Biochemist: A loop glutamine sits in the middle of this site, with all three CDRs of a nanobody gathered around it. It belongs to our target, a TubC N-terminal docking domain-containing protein from Burkholderiales.

The target sequence is: MEKLNLLRALADAGCQLAVQVPVLTGSHTVIATPEQALRLLQDKQEAYGELMGLNRTDYIEWLTSQGSVYCSATTQKGYRCRNTIVSATFLEPSAWKTTCETGGYCAMHAG

The starting nanobody, our first parent sequence, is: QWQLVESGGGLVQAGGSLRLSCTASGRTSSNYSAGWYRQTAGNEREWVAFIASDGYTIYADSVKGRFTISRDNAKNTVYLQMNSLKPEDTAVYYCARRDIDLRRKKFYRYWGQGTPVTVSS

Predicted complex (target, then binder):
Amino acid sequence: MEKLNLLRALADAGCQLAVQVPVLTGSHTVIATPEQALRLLQDKQEAYGELMGLNRTDYIEWLTSQGSVYCSATTQKGYRCRNTIVSATFLEPSAWKTTCETGGYCAMHAG
Amino acid sequence: QWQLVESGGGLVQAGGSLRLSCTASGRTSSNYSAGWYRQTAGNEREWVAFIASDGYTIYADSVKGRFTISRDNAKNTVYLQMNSLKPEDTAVYYCARRDIDLRRKKFYRYWGQGTPVTVSS
């Protein structure tokens, strides 16, 4: 609460709380609310995810896969296929999330 | 055109340290991200650590606090410093590098050959 009140006071005084968020090509500057800036102090990946429109787990996966979505097929041993869905690389966060939710197949499994 | 070469693996006692290296020959760009993965027999590759093009790092929970990913762009080399090693860290370690091509709006992923690490009790 004390930290949040300070951040709100800074924002009310006209300070913009700029955050450099790691993205696929370096960093992207986003203006955070006081609440988002507080989350940055508490859990950096969760705050970065929120600023990019993703939850913590999704942001980490999006960044580490570099915007790739993996094929929905399951191998004979029960593991998920390691190939990417056709043309599903380097996706922006919203497209990446939509493609993850929709699913799809790599060239080998697409029919 | 160019290749990723991993080195630094080997046999080490539990509690010990190793530093893995992953060098890209012929590359001069700093616009890439890199990561380390590991694989045991019969299992899928498991992500271990990631370093973004701007230097931001993320670690799997199983290695956080013990492993450090870093890079030296002058040497085109990515490192994995592994401290406080446990038998569970025994695996073949692979580096991956993703070079970003803004004109084509994609990246190119490259894998190393793998370097085995064995941690004995």

Structural biologist: That glutamine is Q66, numbering sequentially along each chain, with no antibody scheme. All the structures and binding effects we discuss are computed predictions, not experimental measurements.

Biochemist: The first round mutates the binder with F50L. Any binding penalty?

Structural biologist: Yes, a predicted penalty. F50, in CDR2, rests against the target's L63, T64 and Q66, where a helix runs into a loop. The leucine variant cannot be placed reliably, so I can only infer that it misses the ring's broad face.

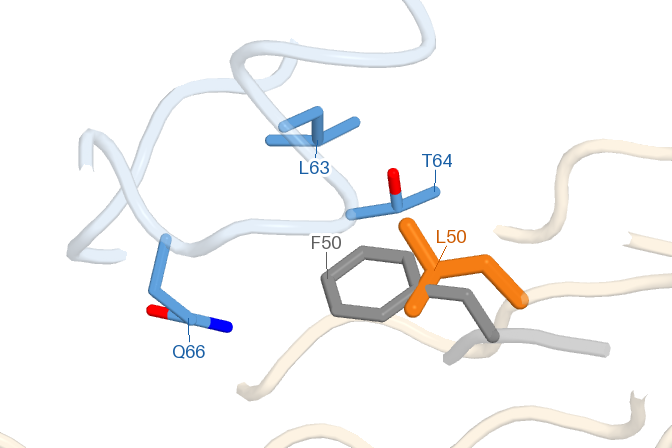
F50L beside target L63, T64 and Q66, with the old side chain gray, the new one orange and target residues blue. Here and below, any dashes link polar atoms that lie close in one sampled model; the description keeps to bonds found in a majority of the models.

Biochemist: Does I100R bind less or more avidly than the parent sequence?

Structural biologist: Less avidly, by prediction. I100, in CDR3, only grazes target L24, T25, Q66 and F90. A long, charged side chain may suit that partly hydrophobic spot poorly, but there is no dependable pose to confirm it.

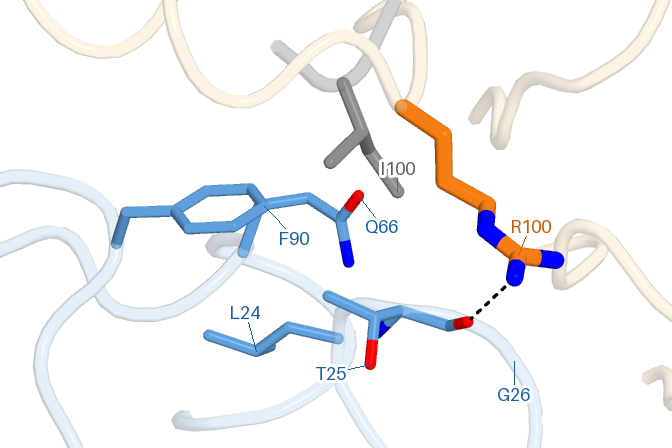
I100R with target L24, T25, G26, Q66 and F90.

Biochemist: In deciding what to keep, should we expect F50N to bind worse?

Structural biologist: Yes, it is predicted to be worse, so the parent sequence stays. Again the pose is uncertain. Small, polar asparagine is probably a poor substitute for a ring lying on target L63, T64 and Q66.

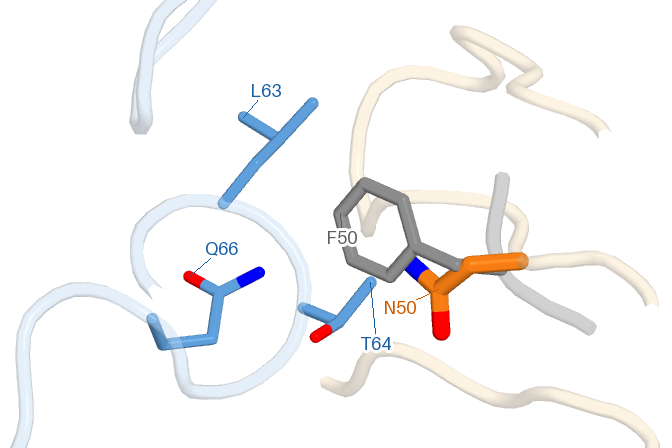
F50N with target L63, T64 and Q66.

Biochemist: Compare F107V with the parent sequence: which binds more tightly?

Structural biologist: F107V, by a large predicted margin, and it becomes the parent sequence. At this CDR3 position, valine touches target Q66, T89 and F90, just as phenylalanine does. Elsewhere, binder D61 gains a salt bridge to target R56, binder S33 settles against Q66, and binder L102 moves from target T25 to F90, although binder E44 stops packing against target Y79. Perhaps the smaller side chain lets the whole nanobody seat better.

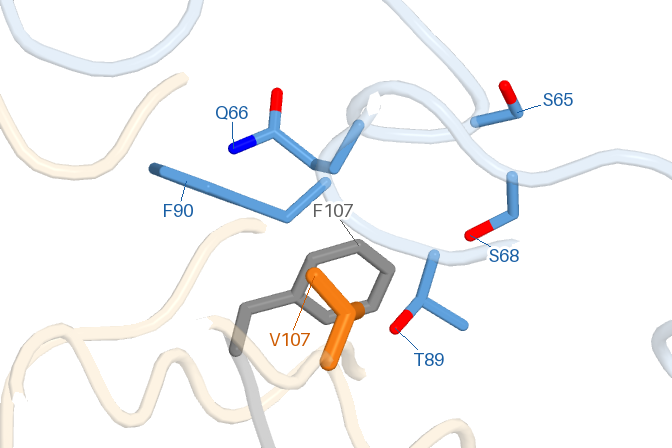
F107V with target S65, Q66, S68, T89 and F90.

Biochemist: Would I100H bind better or worse than this new parent sequence?

Structural biologist: Worse, in the prediction. Isoleucine now leans on target F90; histidine keeps that contact and adds packing and a hydrogen bond to target Q66. The contacts don't explain the loss, though both mutations here fit a preference for a nonpolar side chain.

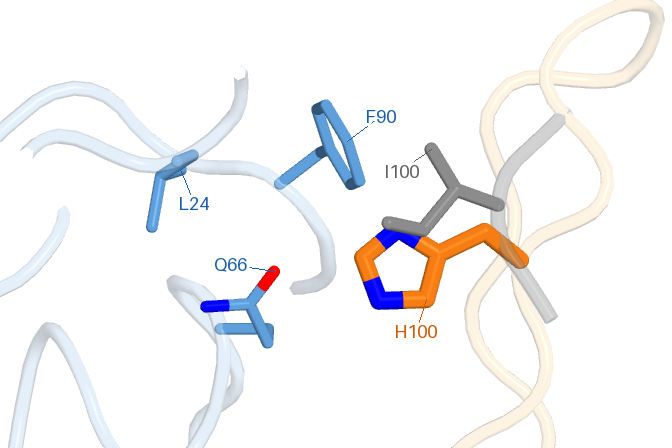
I100H with target L24, Q66 and F90.

Biochemist: Does R98F carry a binding penalty?

Structural biologist: None; it is a predicted gain, and we carry it forward. R98, in CDR3, hydrogen-bonds to the target's Y70 and T64 backbone. Phenylalanine gives up those bonds but still lies against target S65 and Q66, and binder E44 regains its packing on target Y79. Arginine's bonds may not repay the cost of partly burying its charge.

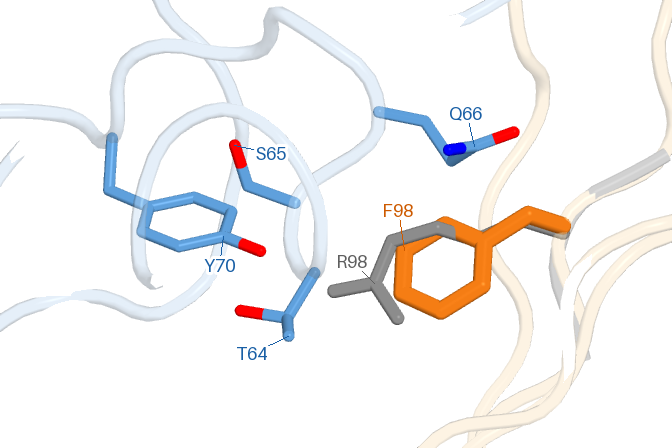
R98F with target T64, S65, Q66 and Y70.

Biochemist: Is K106R a less or more avid binder?

Structural biologist: About equally avid, as modelled, so lysine stays. Either side chain at this CDR3 position merely brushes target T89 and F90, with arginine also skimming S87. Exchanging positive residues at the rim seems to matter little.

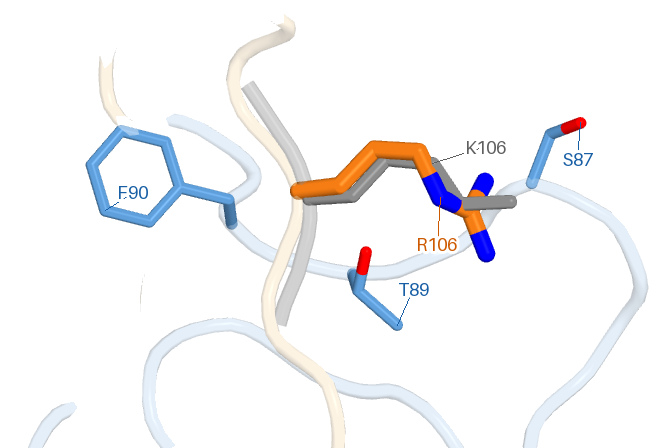
K106R with target S87, T89 and F90.

Biochemist: Should we expect F98D to fall behind the parent sequence?

Structural biologist: No, predicted binding is about the same, and we keep F98. Aspartate holds on to target Q66 but loses S65. Elsewhere, the binder gains contacts with target T89 and drops hydrogen bonds to target Y79 and R82. That such a different residue serves suggests the earlier gain owes more to removing arginine than to adding a ring.

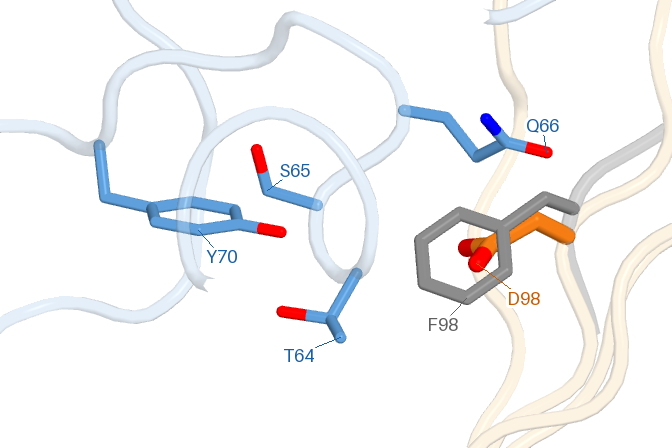
F98D with target T64, S65, Q66 and Y70.

Biochemist: Which holds the target more tightly, D54N or the parent sequence?

Structural biologist: Neither; they look equivalent in the prediction, so D54 remains. This CDR2 aspartate hardly reaches target G26 and S27, whereas asparagine sits against G26 and hydrogen-bonds to its backbone. An exposed bond competes with water, which may be why it adds so little.

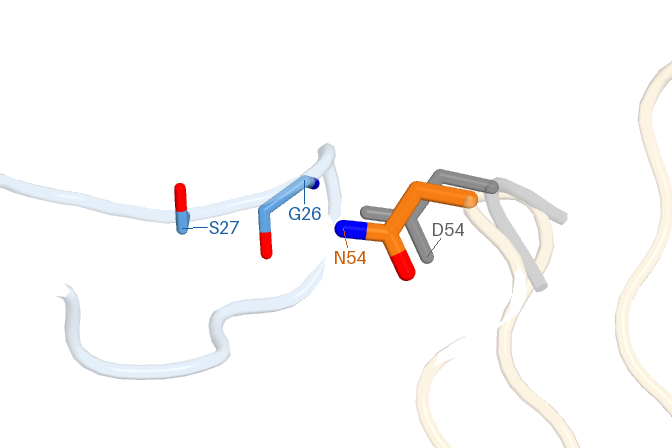
D54N with target G26 and S27.

Biochemist: Would the V107P variant bind the target better or worse than the parent sequence?

Structural biologist: Far worse, as computed. Valine nestles against target Q66 and F90, with a backbone hydrogen bond to T89, while proline keeps no lasting contact. The binder also loses contacts with target S65 and R82. Proline lacks an amide hydrogen and restricts the backbone, so it probably distorts this stretch of CDR3.

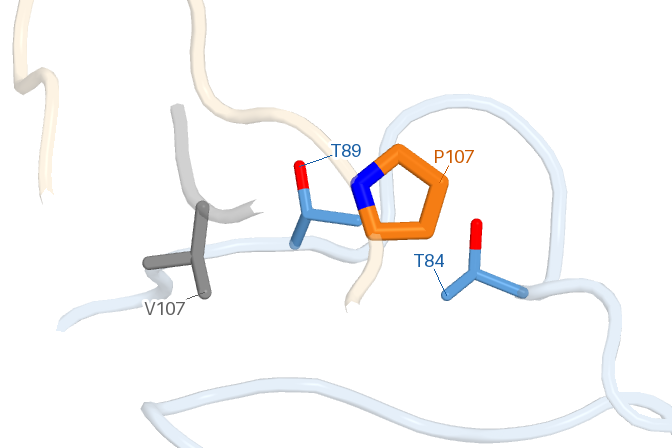
V107P with target T84 and T89, the old binder overlaid on the new pose.

Biochemist: Any cost to binding from Y56K?

Structural biologist: Yes, a large predicted cost. Y56, in CDR2, lays its ring against target P22 and L63 and hydrogen-bonds to Q45. Lysine keeps P22 but otherwise turns to target Q20 and S27. Farther off, binder G42 and E44 lose their hold on target Y79 and R80. Tyrosine's combination of flat ring and polar tip may help set the whole binder's angle.

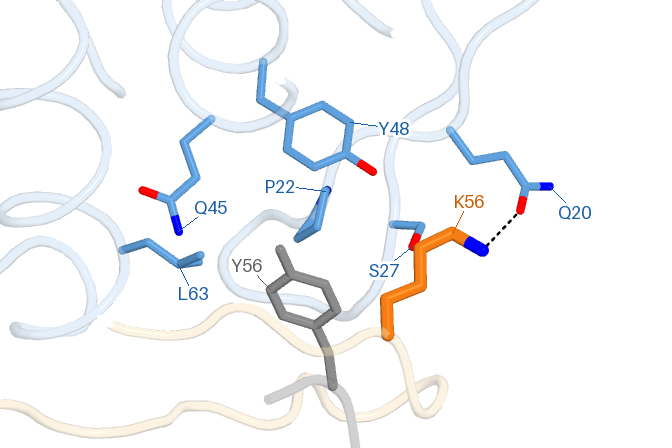
Y56K with target Q20, P22, S27, Q45, Y48 and L63.

Biochemist: Does the I58M round give less or more avid binding?

Structural biologist: Much the same, by prediction, and I58 stays. This CDR2 isoleucine touches target Q45 and I60, and methionine extends to L63 as well. Either hydrophobic side chain appears adequate.

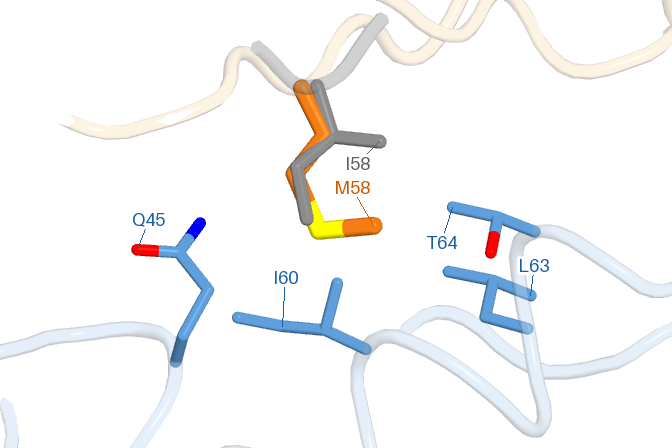
I58M with target Q45, I60, L63 and T64.

Biochemist: As a candidate to keep, should S33Y bind worse than the parent sequence?

Structural biologist: Yes, it is expected to bind far worse. S33, in CDR1, hydrogen-bonds to target Q66. The tyrosine variant has no trustworthy placement, but a bulky ring plausibly cannot fit where serine meets that glutamine.

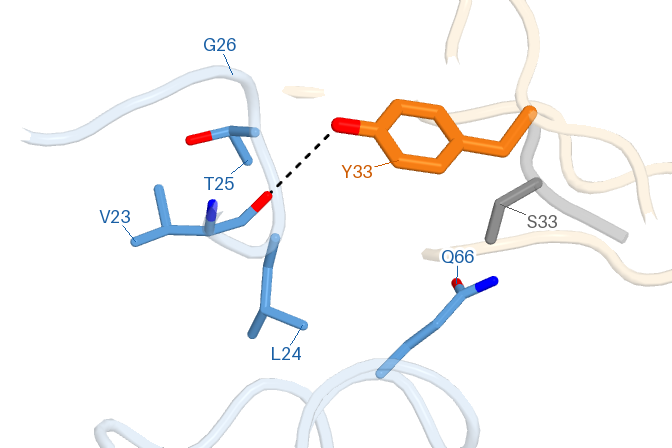
S33Y with target V23, L24, T25, G26 and Q66.

Biochemist: Set R109Q against the parent sequence: which is tighter?

Structural biologist: R109Q is predicted to be tighter, and it becomes the parent sequence. This CDR3 arginine packs against and hydrogen-bonds to target Y70, and also bonds to the backbone of target R82. Glutamine preserves the Y70 interactions and trades the R82 bond for one to target S68. A neutral amide may help by keeping polar contacts without bringing positive charge near R82.

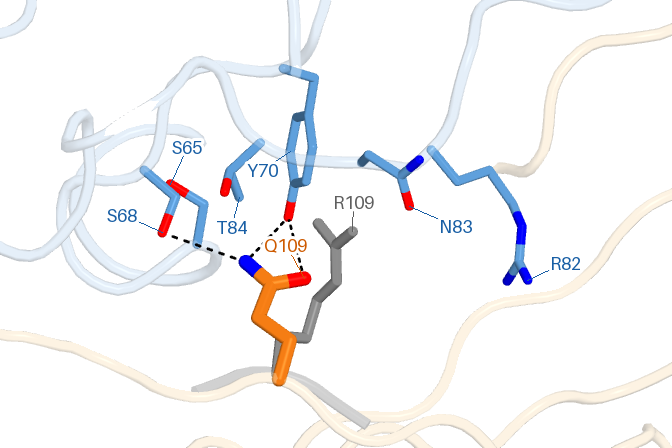
R109Q with target S65, S68, Y70, R82, N83 and T84.

Biochemist: Is there a penalty for F98H?

Structural biologist: None predicted, and no bonus either, so F98 stays. Both rings cover target S65 and Q66. Binder W111 picks up contacts with target R82, while Q66 loses its hydrogen bond to binder S33 and its packing with binder F50. Those shifts may cancel.

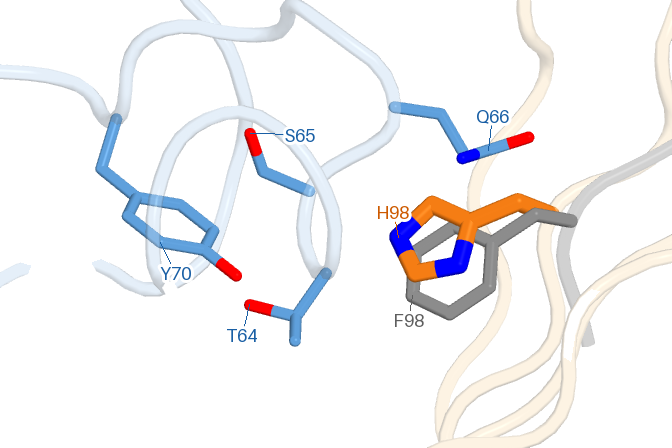
F98H with target T64, S65, Q66 and Y70.

Biochemist: And F50I, less avid or more?

Structural biologist: Far less avid, as modelled. Where phenylalanine spans target L63, T64 and Q66, isoleucine reaches only T64, and binder Y56 also lets go of target Q45 and L63. Taken with leucine and asparagine, this suggests the position needs the ring's size and shape, beyond hydrophobicity alone.

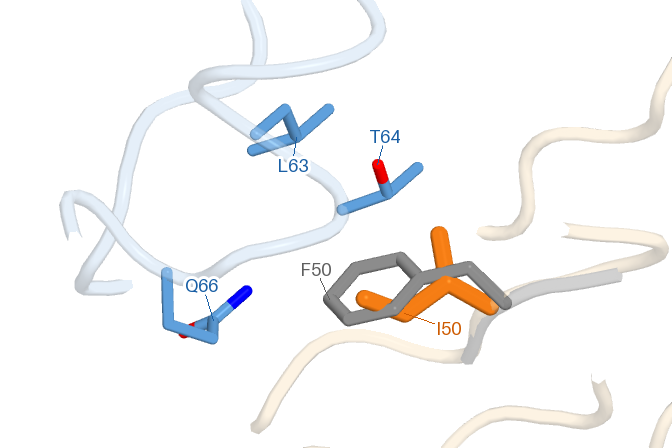
F50I with target L63, T64 and Q66.

Biochemist: Would F98Y bind better or worse?

Structural biologist: Neither; the prediction is about level, and the parent sequence stands. Tyrosine retains the packing on target S65 and Q66 and adds a hydrogen bond to the T64 backbone. Arginine makes such a bond too, so it seems to count for little.

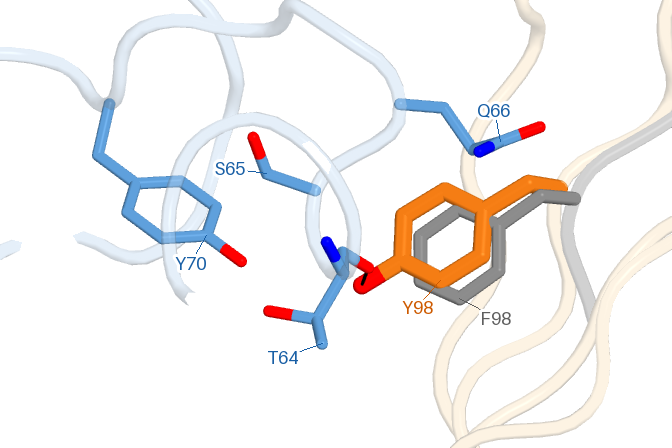
F98Y with target T64, S65, Q66 and Y70.

Biochemist: Any binding penalty from K105R?

Structural biologist: No predicted penalty or gain, so K105 stays. Both side chains at this CDR3 position lie against target F90, and arginine adds a salt bridge to target E92. Water may screen that pairing too well for it to help.

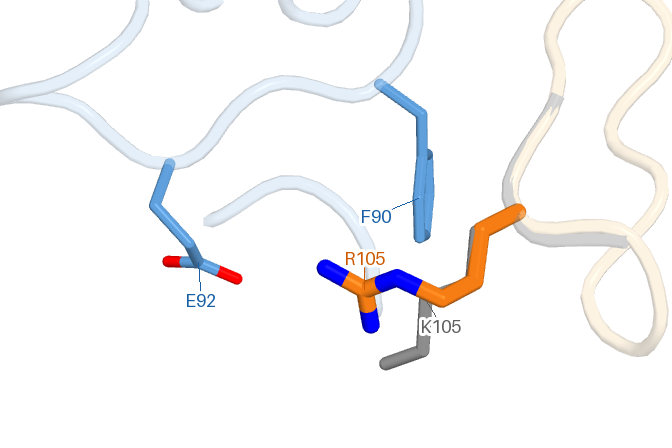
K105R with target F90 and E92.

Biochemist: Which design comes out best overall?

Structural biologist: The one carrying F107V, R98F and R109Q. It is predicted to bind far better than the start, with a confidently modelled interface.

Its sequence is: QWQLVESGGGLVQAGGSLRLSCTASGRTSSNYSAGWYRQTAGNEREWVAFIASDGYTIYADSVKGRFTISRDNAKNTVYLQMNSLKPEDTAVYYCARFDIDLRRKKVYQYWGQGTPVTVSS

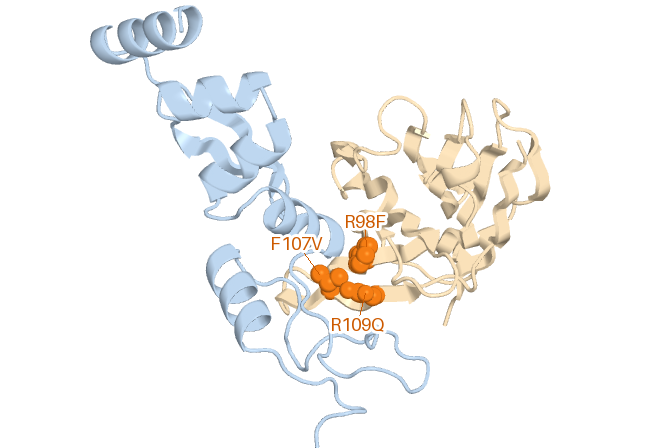
The whole final complex, with the target pale blue, the binder pale orange and side chains that differ from the start as orange spheres.

Biochemist: So what does this target want from a binder?

Structural biologist: The predictions favor a close fit around target Q66, with a small hydrogen-bonding residue at binder position 33 and aromatic rings at binder positions 50 and 56 covering target L63 and its surroundings. In CDR3, they favor nonpolar I100 and compact V107 against target F90, and neutral Q109 bonding to target S68 and Y70. Binder position 98 accepts phenylalanine, tyrosine, histidine or aspartate, while 54, 58, 105 and 106 tolerate the conservative mutations tried.

The binder's framework also takes part, though no round tests it directly: W47 lies on target I60 and T64, D61 pairs with target R56, and G42 and E44 meet the target loop bearing Y79 and R80.

On the binder, the predictions argue against arginine at 98, 100 or 109, histidine at 100, a bulky ring at 33 or 107, proline at 107, and removing the ring at 50 or 56. An extra hydrogen bond or salt bridge is, by itself, no reason to expect tighter binding.